Q: The target is the transketolase-like TK C-terminal-containing protein from Mycoplasmopsis cynos.

Target sequence: MHWTVQKTPSAIITRRQEVKSFNIQPNEFKAAYFIKEYQDAKITLLASGSEVHLAYNVSRILQEQNINANVISAPCLQLLLEDSKLIKELKLDQQPLFAIEASNDPLWFKLSKYSKFDAQLSKEFRHSAPGDFVYKLNGFDEKLIVEKVKDLIK

Starting binder: SPIDVDELAVYKFEEDGYTIYVFDSKVNLEEILEELRKKYPGKTFKVNTVHLDDRKYYVIVIR

Co-folded model of the target and the binder:
């Protein structure tokens, strides 16, 4: 018997607010784009690469606590920071910002000029792997980041 | 001798009318701010605390 593996659907689940499309693949390269967007967001999470999944899960946990958090994937942070139209389009001055990046790229600190800012960064480039104890010990853990986000928005 | 904030900073950025300093939280924040006020008179200052691994950094935004 042959099993057909069904493609995992991308699910964008916003339950209380105007829904914006989350599953639109970029047809062209974009320096940054919404993964999740809420009209009444209390915070915007930004991440790149392997930390995008971590940011998404943090937003899901926050939503269960009635805190709507936008999620932005920023694969090209330098190009985002140079693009004033994109900064405005992503509304980066309208909510507190929390960046999640397991690398030593100092450009993430520049987000601090747009709004109230916190981040979970690393002095060393780190790849996430399931069960990575050192990664989580250095703050790349859903529960730890949720608490830091809640402290930022108090 | 006087504190040289440019030498102590981990990072410094200047753009769009902003100056942004980043310091390890081991520095004395009050002394750093006093020196920055002398260097940038009449400016406004915003202090953020940012997490780097399991440590904290000060991010001071001046405009």
């Amino acid at each position: 018997m042959h099993w057909t593996v069904q493609k995992t659907p991308s699910a964008i689940i916003t339950r209380r607010q105007e829904v914006k499309s989350f599953n639109i693949q970029p047809n062209e390269f974009k320096a940054a784009y919404f993964i999740k967007e809420y009209q009444d967001a209390k915070i915007t999470l930004l991440a790149s690469g392997s930390e995008v999944h971590l940011a998404y899960n943090v937003s899901r946990i926050l939503q269960e606590q009635n805190i709507n958090a936008n999620v932005i994937s920023a694969p090209c942070l330098q190009l985002l920071l140079e693009d004033s139209k994109l900064i405005k389009e992503l509304k980066l001055d309208q909510q507190p910002l929390f960046a999640i990046e397991a690398s030593n790229d100092p450009l993430w600190f520049k987000l601090s000029k747009y709004s109230k800012f916190d981040a979970q960064l690393s002095k060393e480039f780190r790849h996430s792997a399931p069960g990575d104890f050192v990664y989580k010990l250095n703050g790349f853990d859903e529960k730890l980041i949720v608490e830091k986000v809640k402290d930022l928005i108090k | 001798s006087p504190i040289d904030v440019d030498e102590l900073a981990v990072y410094k950025f200047e753009e769009d009318g902003y100056t942004i300093y980043v310091f390890d939280s081991k520095v004395n924040l009050e002394e750093i701010l006093e020196e920055l006020r002398k260097k940038y008179p009449g400016k406004t200052f915003k202090v953020n605390t940012v997490h780097l691994d399991d440590r904290k950094y000060y991010v001071i935004v001046i405009r």

A: All structures and binding effects discussed here are computed predictions, not measurements.

Q: Binder Val61, on strand 4, rests against target Ser112. Should p.Val61Met bind worse than the starting baseline?

A: Yes, far worse in the prediction, so it is dropped. No reliable pose emerges, leaving no contacts to explain why.

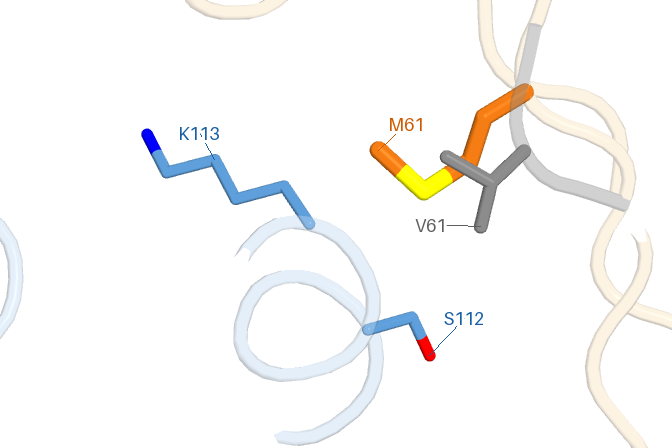
p.Val61Met near target Ser112 and Lys113, with the old side chain gray, the new one orange and target residues blue. Here and below, any dashes link polar atoms that lie close in one sampled model; the description keeps to bonds found in a majority of the models.

Q: Would p.Asp16Pro with p.Val61Ile tighten or loosen the grip? Loop residue Asp16 forms a salt bridge with target Lys113, and Val61 touches Ser112.

A: Tighten it, by prediction, and this becomes the baseline. The pose shifts. Pro16 has no lasting contact, while Ile61 meets target Lys113, which also gains a hydrogen bond from binder Tyr18. Isoleucine may suit the lysine's hydrocarbon stem, but either mutation could be responsible.

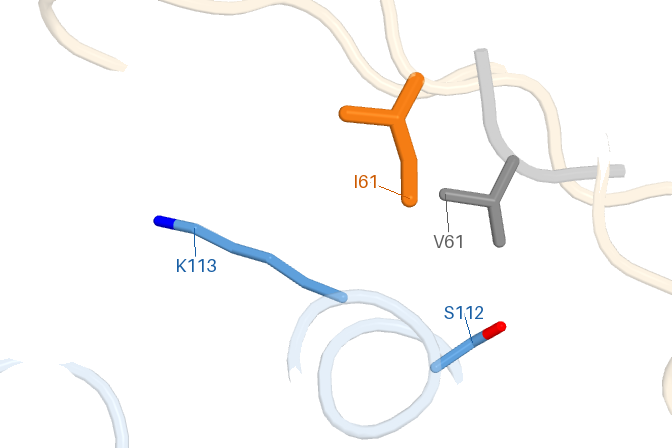
p.Val61Ile beside target Ser112 and Lys113.

Q: Binder loop residue Asp53 now hydrogen-bonds with target Ala119, Gln120, Leu121 and Lys148, largely through backbone atoms. Is p.Asp53Asn expected to keep, gain or lose binding?

A: Likely to keep it, so the baseline stays. Asn53 preserves those bonds and adds one to target Glu124. Shape and hydrogen bonding seem to matter more here than charge.

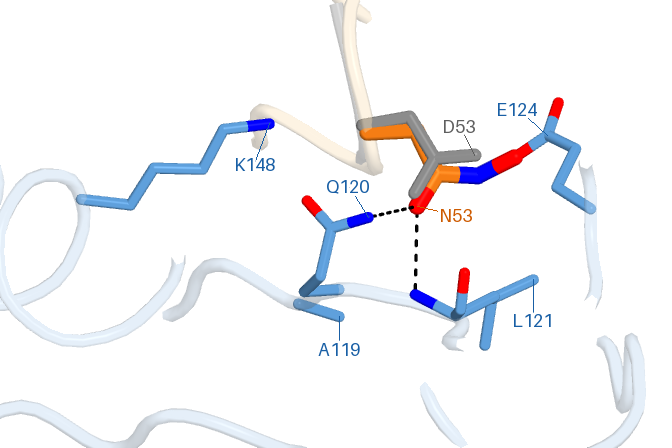
p.Asp53Asn among target Ala119, Gln120, Leu121, Glu124 and Lys148.

Q: I only have budget for improvements. Does p.Val50Met with p.Tyr57Phe qualify? Val50, on strand 3, touches target Phe109 and Phe117; Tyr57, on strand 4, touches Phe109.

A: It doesn't; predicted binding falls sharply, and no dependable pose is found. Methionine might crowd the aromatic patch, but the lost tyrosine hydroxyl could also matter.

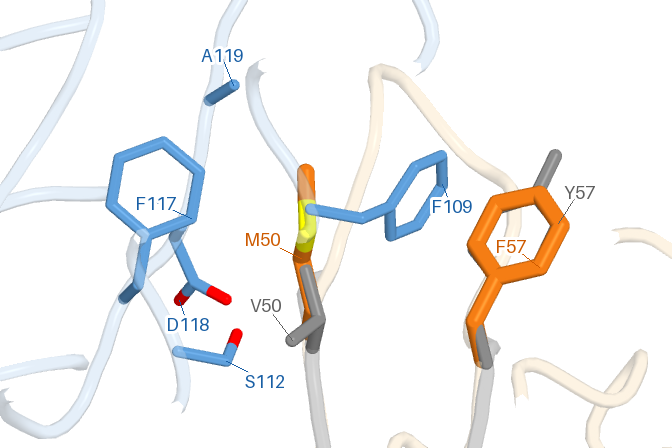
p.Val50Met and p.Tyr57Phe around target Phe109 and Phe117.

Q: Arg63 ends the binder's strand 4, close to the similarly charged target Lys113. Any binding penalty from p.Arg63Glu?

A: None; it's a predicted bonus, and the new baseline. Glu63 forms a salt bridge with Lys113, though binder Tyr18 loses its hydrogen bond there. Turning repulsion into attraction probably explains the gain.

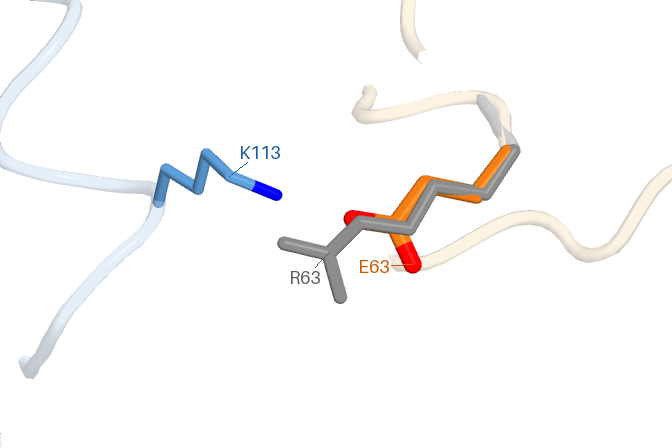
p.Arg63Glu beside target Lys113, with the old binder laid onto the new pose.

Q: Which direction does affinity move with p.Ala9Glu and p.Tyr57Trp? Loop residue Ala9 has no regular target contact, and Tyr57 leans on target Phe109.

A: Downward, the prediction says, so neither stays. Glu9 finds no partner and Trp57 still touches Phe109, but binder His51 loses its backbone bond to target Ala119. The larger ring may disturb the neighboring strand, though its effect isn't isolated.

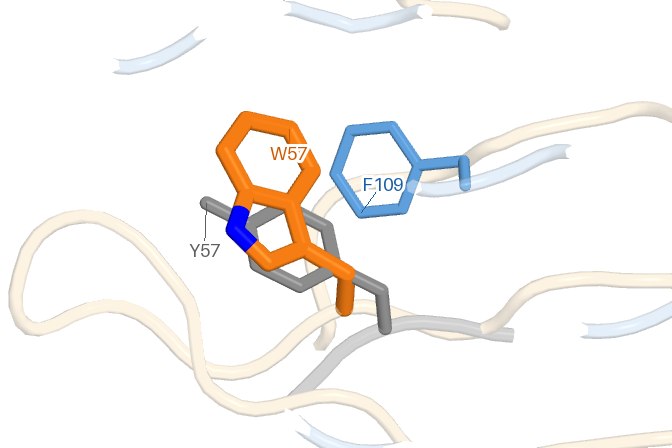
p.Tyr57Trp beside target Phe109.

Q: Should p.Pro16Lys with p.Tyr57Arg bind worse than the baseline? Pro16 makes no persistent contact, while Tyr57 sits against target Phe109.

A: Yes, it is predicted to be far worse. Lys16 stays unengaged and Arg57 reaches Phe109, but binder His51 and Asp53 lose their backbone bonds to target Ala119. Added positive charge may also suit this lysine-bearing surface poorly. Both are dropped.

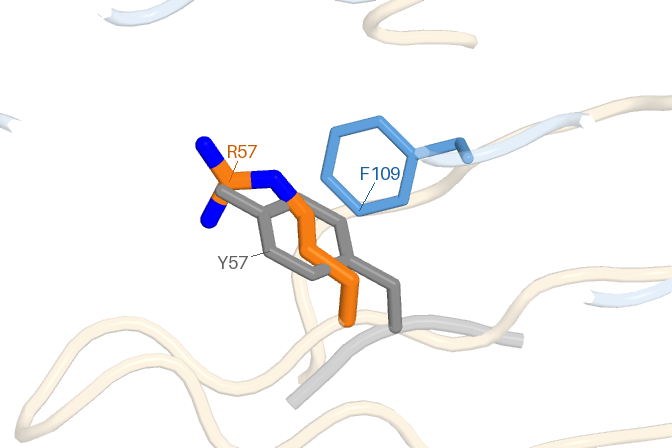
p.Tyr57Arg beside target Phe109.

Q: In the binder's loop, Asp53 bonds along target Ala119 to Leu121, and Asp54 forms a salt bridge with target Lys148. Would p.Asp53Thr with p.Asp54Glu tighten or loosen the grip?

A: Loosen it greatly, as modelled, so both aspartates stay. Thr53 only grazes target Asn104 and Leu121, and Glu54 loses the bridge despite keeping the charge. The loop apparently needs a precise geometry, which either mutation could spoil.

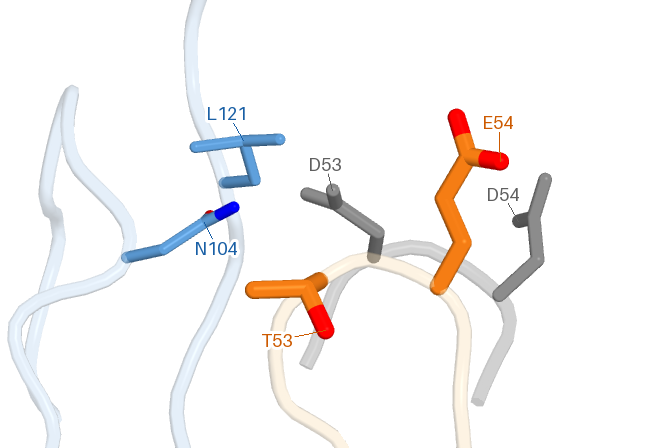
p.Asp53Thr and p.Asp54Glu near target Asn104 and Leu121, with the old binder laid onto the new pose.

Q: Is p.Asp53Gly alone expected to keep, gain or lose binding, given Asp53's bonds to target Ala119, Gln120, Leu121 and Lys148?

A: Likely to lose a great deal, so it is dropped. The pose shifts and Gly53 merely brushes target Leu121 and Glu124. Binder His51 loses its backbone bond to Ala119, and Asp54 its salt bridge. A short polar side chain at 53 probably anchors this whole stretch.

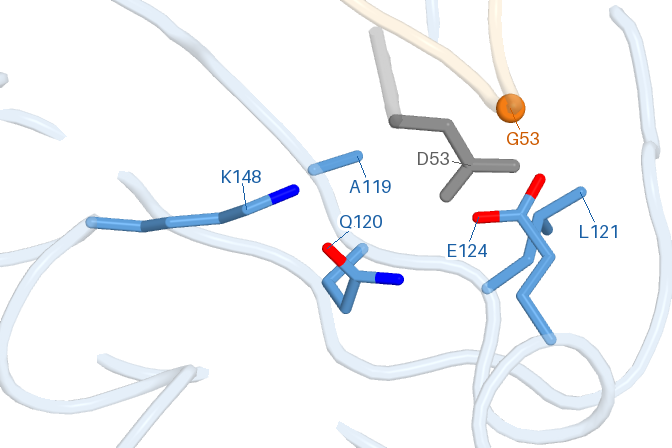
p.Asp53Gly among target Ala119, Gln120, Leu121, Glu124 and Lys148.

Q: Binder Ile61 lies against target Lys113. Does p.Ile61Asp qualify as an improvement?

A: It doesn't; computed binding drops steeply. Asp61 hydrogen-bonds to target Ser112 and the Lys113 backbone, but the pose shifts and binder Glu15 loses its salt bridge to target Lys110. Given methionine's result too, this position seems to prefer a compact, branched hydrophobic residue.

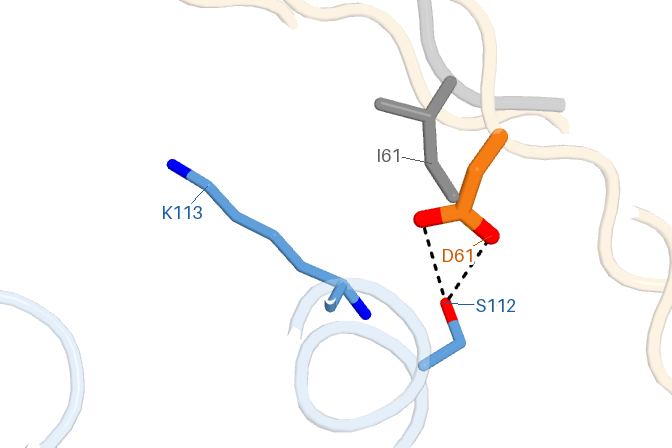
p.Ile61Asp beside target Ser112 and Lys113.

Q: Any penalty from p.Asn48Arg with p.Val59Thr? Asn48, on strand 3, hydrogen-bonds to target Ser112 and its backbone; Val59, on strand 4, touches the same serine.

A: None; a gain is predicted, and the pair joins the baseline. Arg48 keeps the backbone bond and lies along target Ser112 and Ser115. Thr59 keeps a valine-like shape while adding a hydrogen bond to Ser112. Both plausibly suit this polar patch, so neither gets sole credit.

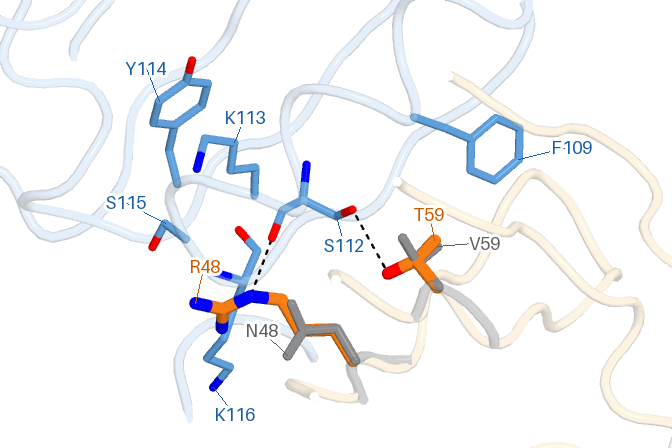
p.Asn48Arg and p.Val59Thr near target Ser112 and Ser115.

Q: Which way does affinity move with p.Arg48Lys and p.Leu52Val? Arg48 engages target Ser112 and Ser115, and Leu52, on strand 3, touches target Phe109 and Ala119.

A: Essentially nowhere in the prediction, so the baseline holds. Lys48 retains only the bond to the Ser112 backbone, while Val52 keeps leucine's partners and adds target Leu121. Both look like tolerated substitutions, though small effects could cancel.

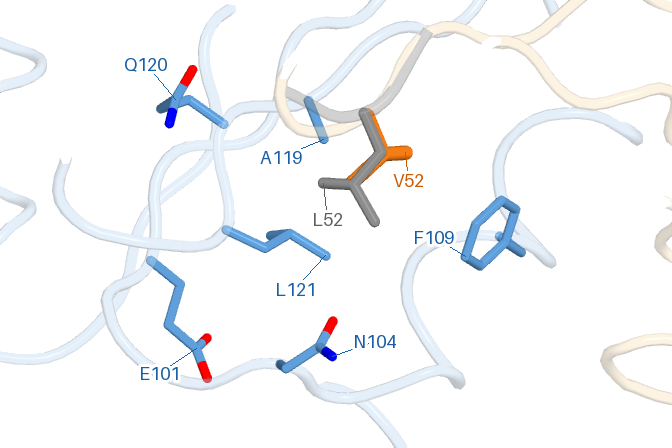
p.Leu52Val near target Phe109, Ala119 and Leu121.

Q: Should p.Arg48Gln with p.Val50His bind worse? Arg48 bonds to the target's Ser112 backbone, and Val50 nestles against target Phe109 and Phe117.

A: Yes, far worse by prediction, and both are dropped. Gln48 and His50 each add hydrogen bonds to the target, but binder His51 loses its bonds to target Asp118 and Ala119. A larger, polar residue at 50 may upset the strand pairing, although glutamine could share the blame.

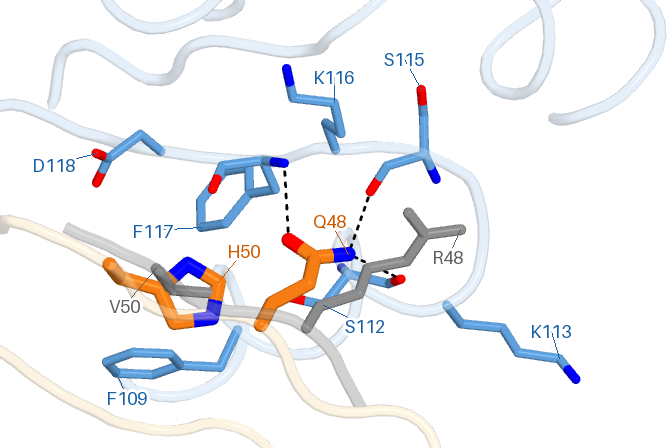
p.Arg48Gln and p.Val50His near target Phe109, Ser112, Ser115 and Phe117.

Q: Would p.Ile32Val with p.Leu52Val tighten or loosen the grip? Ile32, in the binder's helix, has no stable target contact; Leu52 meets target Phe109 and Ala119.

A: Neither, according to the prediction, so neither is kept. Val32 stays out of the interface, and Val52 again adds target Leu121. Either hydrophobic residue seems adequate at 52.

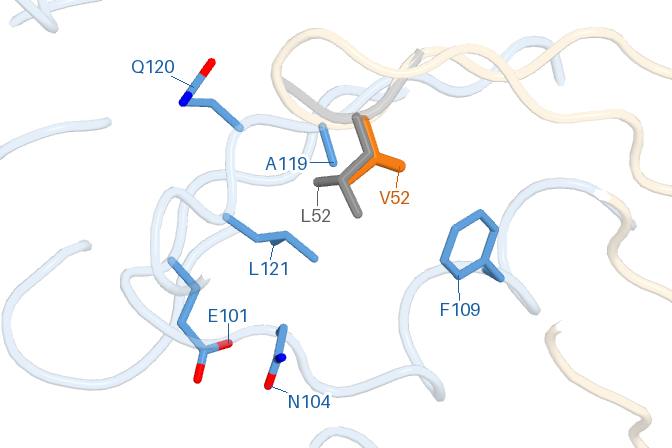
p.Leu52Val beside target Phe109, Ala119 and Leu121.

Q: Binder Arg48 runs along target Ser112 and Ser115, bonding to the former's backbone. Is p.Arg48Tyr expected to keep, gain or lose binding?

A: Likely to lose heavily, so arginine stays. Tyr48 touches Ser112 without the backbone bond, and binder Thr59 also loses its bond to that serine. A rigid ring probably cannot place a donor where asparagine, arginine and lysine can.

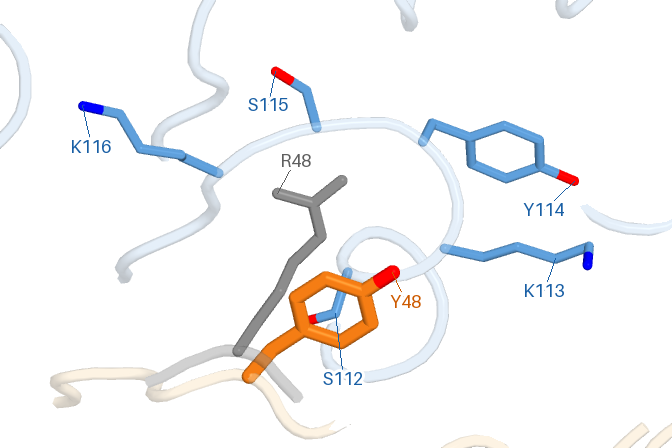
p.Arg48Tyr near target Ser112 and Ser115.

Q: Does p.Leu52Val with p.Asp53Asn qualify as an improvement? Leu52 touches target Phe109 and Ala119, and Asp53 bonds with target Ala119, Gln120, Leu121 and Lys148.

A: It doesn't; predicted binding is flat. Val52 adds target Leu121, while Asn53 trades the Lys148 bond for one to the target's Ser122 backbone. The remaining bonds survive, which probably explains the tolerance.

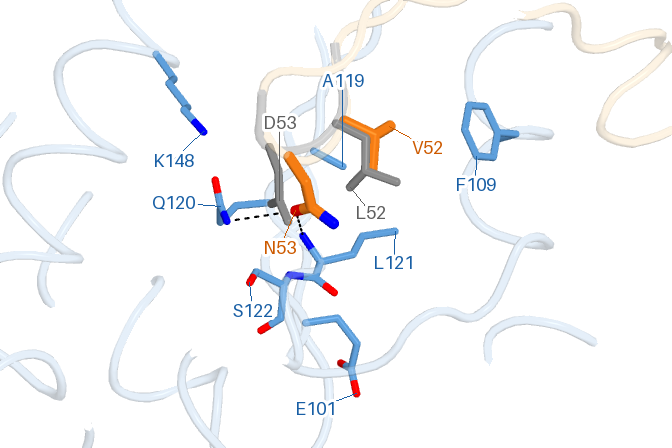
p.Leu52Val and p.Asp53Asn near target Phe109, Ala119, Gln120, Leu121, Ser122 and Lys148.

Q: Which design is best overall?

A: The baseline from round 11, carrying p.Asp16Pro, p.Asn48Arg, p.Val59Thr, p.Val61Ile and p.Arg63Glu. It is predicted to bind far better than the start, with a confidently modelled interface.

Final binder: SPIDVDELAVYKFEEPGYTIYVFDSKVNLEEILEELRKKYPGKTFKVRTVHLDDRKYYTIIIE

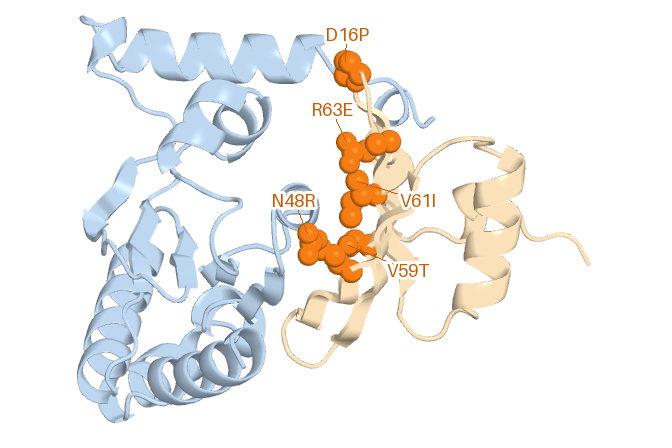
The final complex, with the target pale blue, the binder pale orange and side chains that differ from the start as orange spheres.

Q: What does this target want from a binder?

A: The predictions favor hydrophobic cover for target Phe109, supplied by binder Tyr11, Val22, Val50, Leu52 and Tyr57, with Phe13 against nearby target Pro106, Leu107 and Lys110. Valine also serves at 52. Binder His51 and Asp53 should pair with target Ala119 through the backbone, with aspartate or asparagine at 53.

Around target Ser112, they favor a flexible donor such as arginine or lysine at binder position 48, together with threonine at 59, and a branched hydrophobic residue at 61 beside target Lys113. Binder Glu15, Asp54 and Glu63 complement target Lys110, Lys148 and Lys113, respectively.

They disfavor glycine at 53, tyrosine at 48, methionine or aspartate at 61, and positive charge at 63. Replacing Val50 or Tyr57, or changing 53 and 54 to threonine and glutamate, also fares badly, though these appear only as paired mutations. New hydrogen bonds offer little when they come at the cost of the existing strand pairing or salt bridges.